The target is a HEPN domain-containing protein from Bacteroidota.

Target sequence: MATFLEHIHQAKQNIQFLSDVNARINSQWDWQVTVSFYVAVHLVNAHIVQKSDNHYRSHEQVNNVLNPYNILSVSKLPEAIYLAYVKLQNLSRRARYLCSDNPDERTASAFHTSEKYFAKAVRELDKVISYFDQLYNLALAKIDLNCLRLKEDNLNFFTYKSSLEQRCEYPVPQ
Starting binder, a 76-residue minibinder: VSADFNEGLFRDARRVMQEIISDLGDEARSLTRDVLRDVEALAASRAGGDDAIRRFAEILSRFFRQLRELERARSQ

Predicted complex (target, then binder):
Amino acid sequence: MATFLEHIHQAKQNIQFLSDVNARINSQWDWQVTVSFYVAVHLVNAHIVQKSDNHYRSHEQVNNVLNPYNILSVSKLPEAIYLAYVKLQNLSRRARYLCSDNPDERTASAFHTSEKYFAKAVRELDKVISYFDQLYNLALAKIDLNCLRLKEDNLNFFTYKSSLEQRCEYPVPQ
Amino acid sequence: VSADFNEGLFRDARRVMQEIISDLGDEARSLTRDVLRDVEALAASRAGGDDAIRRFAEILSRFFRQLRELERARSQ
């Protein structure tokens, strides 16, 4: 069973993966929405382990113990953070349904719809990350994302950078 | 693009794929076996450059297409 630190480590790995996929492949928005949710999954499971030393195998069980109205839970979240987590979970599931089996699913309309869901997922993930970063003093590094729909957003953890700016500033050679 | 960066990216993708598959159960594991093999082989090849990234993007698309088929079949 994963420890608090193992969950935090995996959340950090998923944040780095999100950044790397976003920087290298300016598409696959359904993937990026899903990865965003799995960052949050590890953060909430780290919290659950830290508060109760319990491990749950289903999203339903996790949601039950995070629910702010579950008076028996020591792992409950503030309502705003719980709602952000649940919305992110729903966006991840819906992103899979919005990508049709149609060979034309890469059309401009499908692309913009999926990017819209990614922008929504990032806004919710920003709330979740910011909460746990502050609660546990994780010192998480801020992340640049290329998503035009975030250009005018003022987020705590994520910053918009265009693909041209990312290429110029991104350390590619190792 | 360096081979070390690509290898890390591909291993991270495989790890996240395994997380998703674990959540969706054994049917997802069976449906995605070939995709998991392909991303592992791509990582093991230590291929650098943009061609490896293009192959990777194709693998990501195949994975999600399989997941969409599964989600649709199970229930709405």
């Amino acid at each position: 069973m994963a420890t608090f630190l193992e969950h935090i480590h995996q959340a950090k790995q998923n944040i780095q993966f999100l950044s790397d996929v976003n920087a290298r492949i300016n598409s696959q928005w359904d993937w990026q929405v899903t990865v965003s949710f799995y960052v949050a999954v590890h953060l909430v499971n780290a919290h659950i382990v830290q508060k109760s030393d319990n491990h749950y195998r289903s999203h339903e069980q996790v949601n039950n113990v995070l629910n702010p109205y579950n008076i028996l839970s020591v792992s409950k979240l503030p309502e705003a953070i719980y709602l952000a987590y649940v919305k992110l979970q729903n966006l991840s599931r819906r992103a899979r349904y919005l990508c049709s089996d149609n060979p034309d699913e890469r059309t401009a309309s499908a692309f913009h719809t999926s990017e819209k869901y990614f922008a929504k997922a990032v806004r919710e993930l920003d709330k979740v990350i910011s909460y746990f970063d502050q609660l546990y003093n994780l010192a998480l590094a801020k992340i640049d994302l290329n998503c035009l729909r975030l250009k005018e957003d003022n987020l705590n953890f994520f910053t918009y950078k265009s693909s041209l700016e990312q290429r110029c500033e991104y350390p590619v050679p190792q | 693009v360096s081979a070390d960066f690509n290898e890390g990216l591909f291993r991270d993708a495989r790890r996240v794929m395994q997380e998703i598959i674990s959540d969706l159960g054994d049917e997802a594991r069976s449906l995605t076996r070939d995709v998991l093999r392909d991303v592992e082989a791509l990582a093991a090849s230590r291929a650098g450059g943009d061609d490896a990234i293009r192959r990777f993007a194709e693998i990501l698309s195949r994975f999600f297409r399989q997941l969409r088929e599964l989600e649709r079949a199970r229930s709405q």

Every structure and every change in binding described here was computed by a structure prediction model, not measured.

The first mutant changed glycine 49 to glutamate in the starting design, which was the first incumbent. This position is on the binder's third helix, and the glycine had no steady contact with the target. Swap in glutamate 49 and the binder ended up, by prediction, a stronger binder, so the substitution was kept. Glu49 formed a salt bridge with target Arg24 and lay against it, while binder Val1 gave up its own contact with that arginine. The likely reason is charge: an acid was placed beside a basic residue that had no acidic partner on the binder.

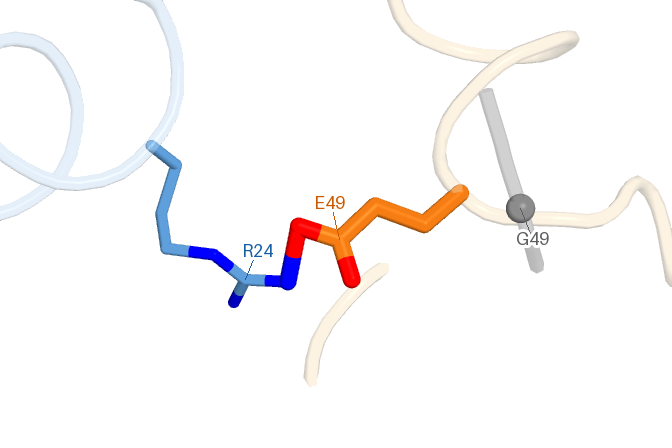
Glycine 49 to glutamate beside target Arg24, with the old binder laid onto the new pose; the old side chain is gray, the new one orange and the target's residues blue. Only one of the repeated predictions is pictured each time, with dashes for its possible hydrogen bonds; the text follows the consensus of the predictions, so the two can differ.

The next mutant changed aspartate 12 to histidine. Asp12, on the first helix, rested against target Phe17 and sat close to target Asp20, a residue of the same charge. Introduce histidine 12 and what you got was a predicted decline in binding; the incumbent stayed as it was. His12 kept Phe17, added contact with target Gln13 and hydrogen-bonded to target Asn14. However, binder Arg15 and Glu19 both lost their hydrogen bonds to that same asparagine. The new bond may therefore have replaced existing ones rather than added to them.

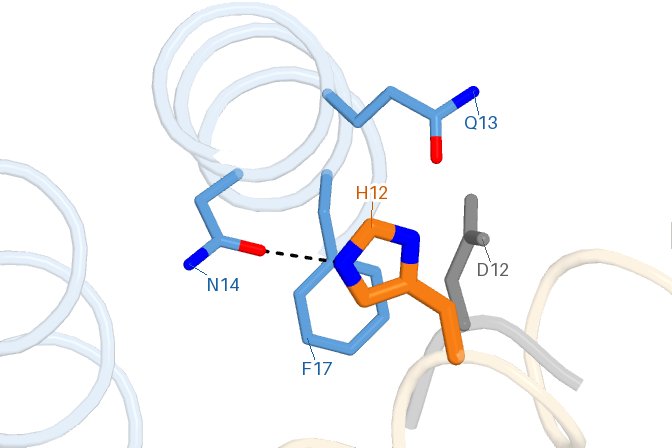
Aspartate 12 to histidine, with target Gln13, Asn14 and Phe17.

Phenylalanine 64 to threonine came next. Phe64 is on the third helix, and in the incumbent it lay against target Asp30, Trp31, Arg96 and Cys99. For binding to the target, the substitution was predicted to be strongly detrimental, and it was dropped. Thr64 reached only Cys99, and a closer approach of binder Phe63 to Trp31 did not make up the difference. The probable cause is size: threonine is too small, and has no aromatic ring, to cover what phenylalanine covered.

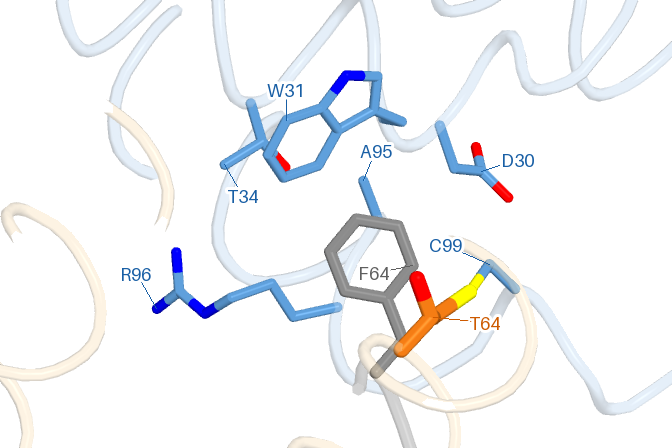
Phenylalanine 64 to threonine, with target Asp30, Trp31, Thr34, Ala95, Arg96 and Cys99.

A double mutant then changed phenylalanine 5 to tryptophan and arginine 15 to glutamate, both on the first helix. Phe5 lay against target Arg24. Arg15 hydrogen-bonded to target Gln10 and Asn14 and rested on Gln13. After the two substitutions, the binder was predicted to hold on to the target far more loosely than the incumbent did, so neither was kept. The whole pose shifted, Trp5 and Glu15 were left with only marginal contact, and binder Glu19 lost its hydrogen bond to Asn14. Glutamate is shorter than arginine and opposite in charge, which may explain the lost reach at 15, but the pair does not show which substitution did the harm.

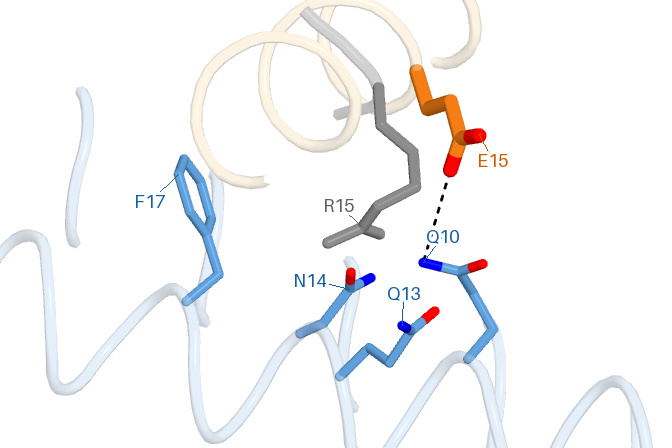
Arginine 15 to glutamate, with target Gln10, Gln13, Asn14 and Phe17.

The following mutant changed leucine 67 to glutamine. Leu67, on the third helix, lay against target Arg96. Mutant leucine 67 to glutamine; the target binding was predicted to be greatly diminished, and the incumbent stood. The model could not place the new side chain reliably, so there are no new contacts to read. A plausible reason is polarity, since glutamine puts a polar group where a greasy side chain had been lying along the arginine.

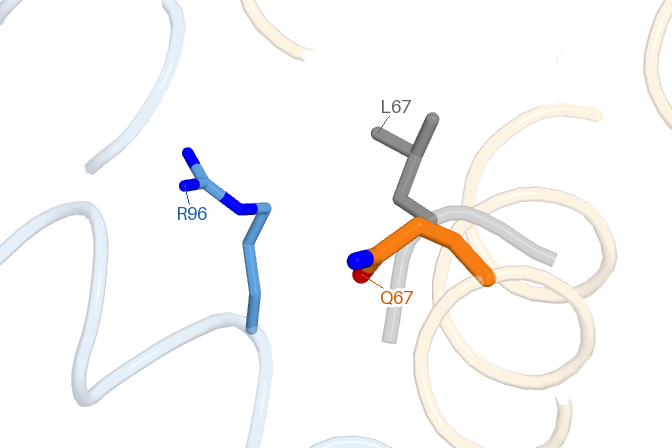
Leucine 67 to glutamine, with target Arg96.

Another double mutant changed glutamate 19 to arginine and glutamate 71 to leucine. Glu19, on the first helix, hydrogen-bonded to target Asn14 and His42 and touched Tyr38. Glu71, on the third helix, made salt bridges with target Arg93 and Arg96. Swap in both and the binder ended up, by prediction, a much weaker binder; both were discarded. Neither new side chain was placed with any confidence. Both substitutions removed an acid, and leucine cannot form a salt bridge with an arginine, so lost charge pairing is a reasonable guess. The two effects cannot be separated.

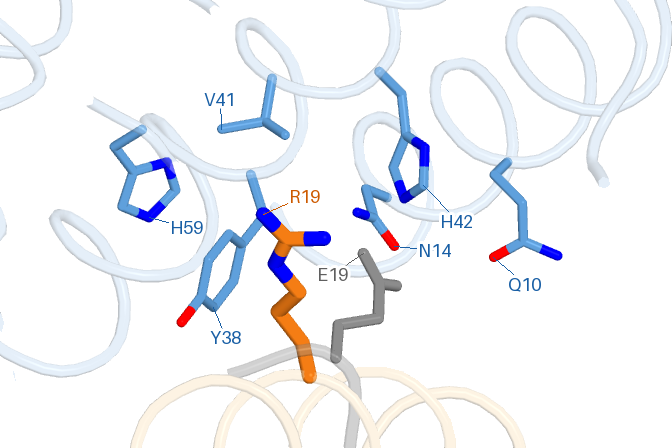
Glutamate 19 to arginine, with target Gln10, Asn14, Tyr38, Val41, His42 and His59.

Aspartate 12 to histidine was then tried again, this time together with valine 16 to isoleucine. Asp12 still sat against target Phe17 and near Asp20, and Val16, one turn further along the first helix, lay against target Phe17 and Trp31. Introduce the pair and what you got was a predicted improvement in binding, and both substitutions were carried forward. His12 made the same contacts as when it was tried alone, with the same hydrogen bonds lost at Arg15 and Glu19. Ile16 kept Phe17 and Trp31 and added target Val35. Because histidine 12 alone had been predicted to weaken the same incumbent, the difference came from isoleucine 16, probably because its larger greasy side chain covers more of this nonpolar patch.

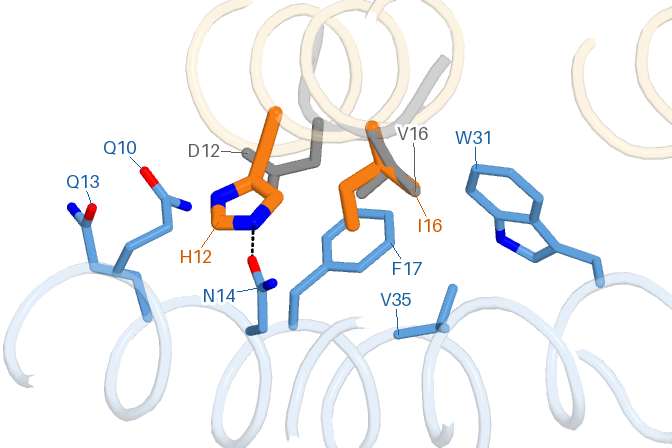
Aspartate 12 to histidine and valine 16 to isoleucine, with target Gln10, Gln13, Asn14, Phe17, Trp31 and Val35.

The next mutant changed aspartate 23 to glycine and arginine 68 to lysine. Asp23, near the end of the first helix, hydrogen-bonded to target Tyr38 and His59. Arg68, on the third helix, made a salt bridge with target Asp30, hydrogen-bonded to Ser100 and lay against Arg96 and Cys99. For binding to the target, the pair was predicted to be detrimental, and the incumbent was unchanged. Gly23 made no steady contact. Lys68 exchanged Asp30 for a salt bridge with target Asp101 and hydrogen-bonded to the backbone of Cys99. Glycine has no side chain with which to replace the aspartate's bonds, which may account for part of the loss; the share due to lysine is unknown.

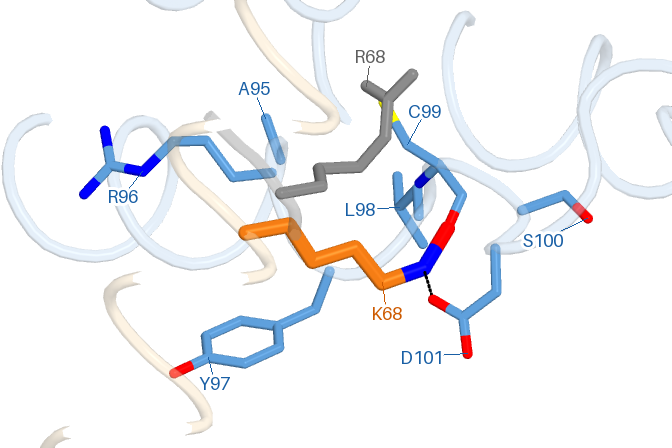
Arginine 68 to lysine, with target Ala95, Arg96, Tyr97, Leu98, Cys99, Ser100 and Asp101.

Arginine 68 was changed again, now to leucine, along with glutamate 49 to aspartate. Glu49 held its salt bridge with target Arg24, and Arg68 held Asp30, Arg96, Cys99 and Ser100 as before. After these substitutions, the binder was predicted to hold on to the target more loosely than the incumbent did, and neither was kept. Asp49 was left at the edge of Arg24 with no salt bridge, although binder Val1 and Asn6 made new contacts with that arginine. Leu68 touched only target Tyr97. Both positions lost a salt bridge, at 49 perhaps because aspartate is shorter, and at 68 because leucine carries no charge.

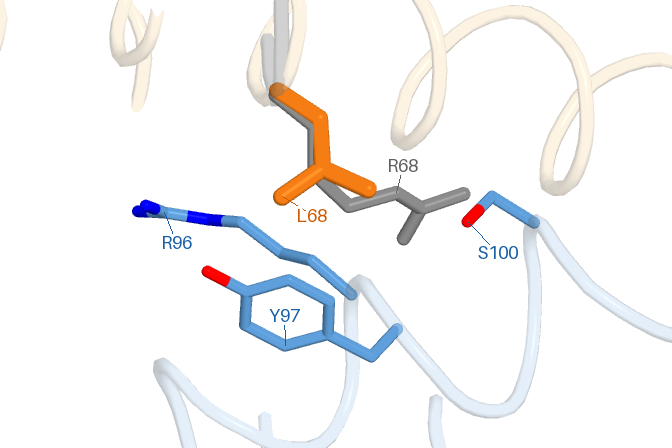
Arginine 68 to leucine, with target Arg96, Tyr97 and Ser100 and the old binder laid onto the new pose.

A further mutant changed histidine 12 to asparagine and isoleucine 53 to leucine. His12 touched target Gln13 and Phe17 and hydrogen-bonded to Asn14. Ile53, on the third helix, lay against target Arg24 and Ile25. Mutant histidine 12 to asparagine with isoleucine 53 to leucine; the target binding was predicted to be diminished, and the incumbent remained. Asn12 kept only Phe17, and Leu53 kept only Ile25. Binder Arg15 regained its hydrogen bond to Asn14, but that was not enough to offset the rest. Asparagine is smaller than histidine, which fits the narrower contact at 12, though either substitution could be responsible for the decline.

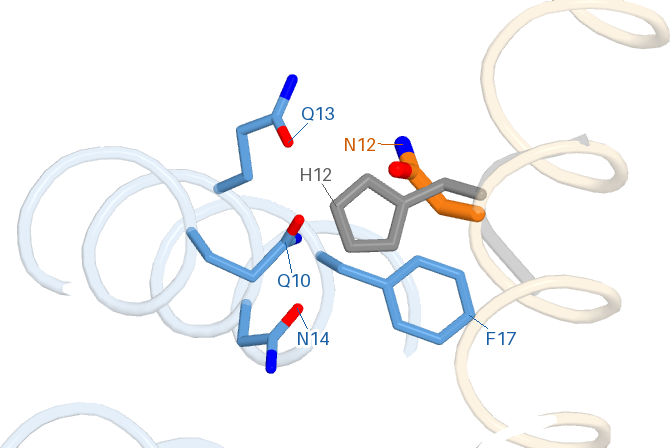
Histidine 12 to asparagine, with target Gln10, Gln13, Asn14 and Phe17.

Serine 75 to asparagine followed. Ser75 is near the end of the third helix, at the rim of the interface, where it only grazed target Tyr97. Swap in asparagine 75 and the binder was predicted to end up binding much like the incumbent, which was left as it was. Asn75 grazed the same tyrosine, and binder Glu71 gained a hydrogen bond to it. One small polar residue had replaced another at a spot with little contact, so a flat result is unsurprising.

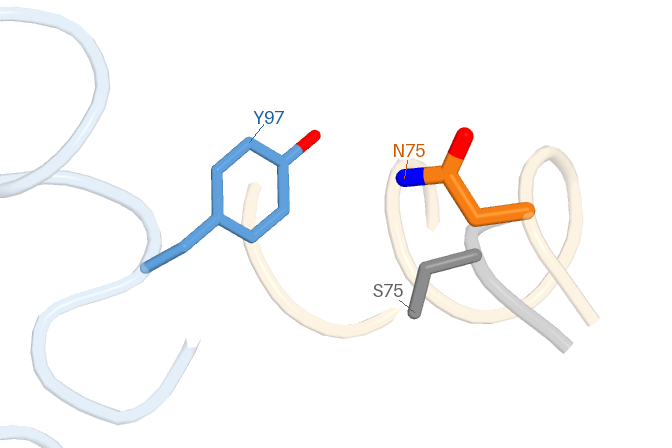
Serine 75 to asparagine, with target Tyr97.

The next mutant changed isoleucine 20 to threonine and alanine 57 to valine. Ile20, on the first helix, lay against target Thr34 and Tyr38. Ala57, on the third helix, touched target Gln28. Introduce both and what you got was a predicted improvement in binding, so both joined the incumbent. Thr20 kept Tyr38 but let go of Thr34, while Val57 kept Gln28 and added Ile25. The gain may come from the larger nonpolar side chain at 57 meeting a nonpolar target residue, but the two substitutions were never tested apart.

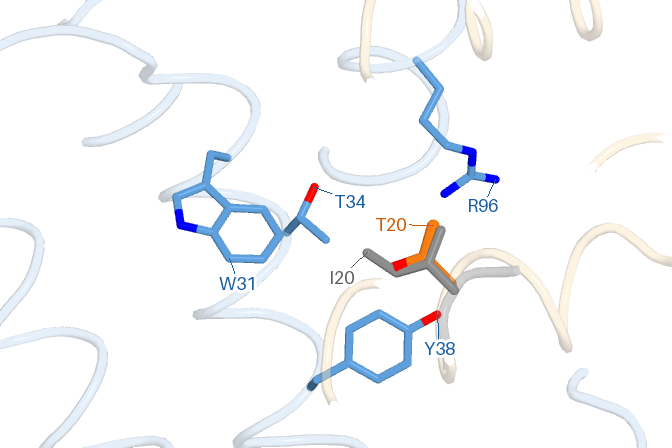
Isoleucine 20 to threonine, with target Trp31, Thr34, Tyr38 and Arg96.

Leucine 60 to methionine came after that. Leu60, on the third helix, lay against target Gln28 and Trp31. For binding to the target, the substitution was predicted to be detrimental, and leucine stayed. Met60 kept Trp31 but lost Gln28. Methionine is also nonpolar but more flexible, so it may hold this spot less firmly.

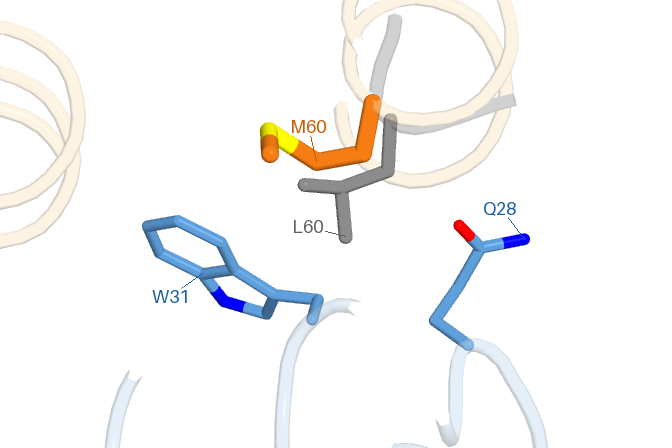
Leucine 60 to methionine, with target Gln28 and Trp31.

Another mutant changed histidine 12 to tyrosine and methionine 17 to phenylalanine, both on the first helix. His12 had its contacts with target Gln13, Asn14 and Phe17, and Met17 lay against target Trp31. After the two substitutions, the binder was predicted to hold on to the target far more loosely than the incumbent did, and both were dropped. Tyr12 hydrogen-bonded to Gln13 and kept Phe17, and Phe17 of the binder still met Trp31, but binder Thr20 lost Tyr38. These contacts do not explain so large a drop; added bulk at two places on one helix may have been hard to fit.

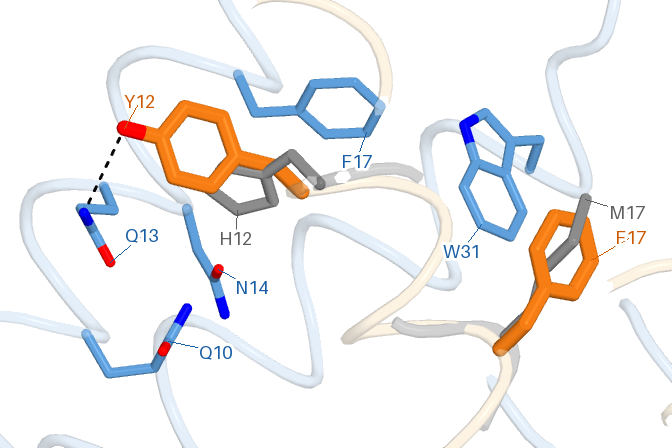
Histidine 12 to tyrosine and methionine 17 to phenylalanine, with target Gln10, Gln13, Asn14, Phe17 and Trp31.

Phenylalanine 5 to leucine was then tried. Phe5, at the start of the first helix, lay against target Arg24. Mutant phenylalanine 5 to leucine; the target binding was predicted to be preserved, and the incumbent kept its phenylalanine. Leu5 only brushed Arg24, and binder Glu71 lost its packing against Arg96, while the backbone of binder Glu19 gained a hydrogen bond to Tyr38. The ring at 5 seems to contribute little here.

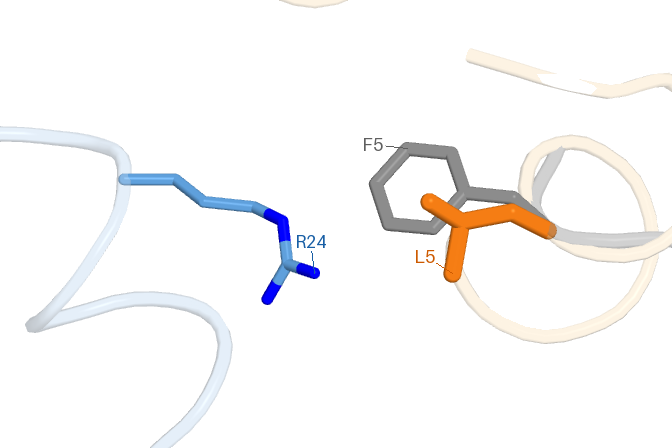
Phenylalanine 5 to leucine, with target Arg24.

The best design overall was therefore the incumbent carrying Glu49, His12, Ile16, Thr20 and Val57, and it was predicted to bind far better than the starting design.

Final binder: VSADFNEGLFRHARRIMQETISDLGDEARSLTRDVLRDVEALAASRAGEDDAIRRFVEILSRFFRQLRELERARSQ

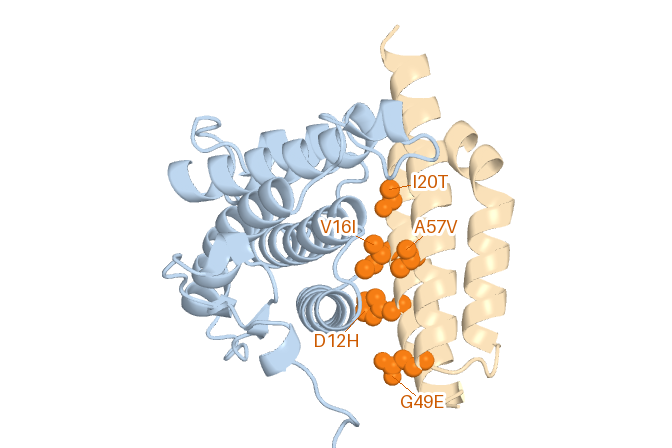
The whole final complex, with the target in pale blue, the binder in pale orange and the side chains that differ from the start as orange spheres.

The predictions favor a binder that lays two helices across this target and matches its mix of greasy and charged residues. At the center is target Trp31, where they favor nonpolar side chains: phenylalanine at 64, leucine rather than methionine at 60, and isoleucine rather than valine at 16. Leucine at 67 suits Arg96 better than a polar glutamine. Around this core they favor charge pairing, with glutamate at 49 for Arg24. Arginine at 68 for Asp30 and glutamate at 71 for Arg96 look worth keeping, as do Arg15, Glu19 and Asp23 with their hydrogen bonds, but those five were only ever changed alongside another residue, so the evidence is weaker. The same doubt covers threonine at 20 and valine at 57, which improved the prediction as a pair. Position 12 is touchy: histidine was favored only together with isoleucine 16, and asparagine and tyrosine fared worse in company with other changes. Positions 5 and 75 tolerated leucine and asparagine, so they offer room for other needs. What the predictions advise against is shrinking Phe64, putting a polar side chain at 67, and assuming that a new hydrogen bond helps when neighboring residues lose theirs.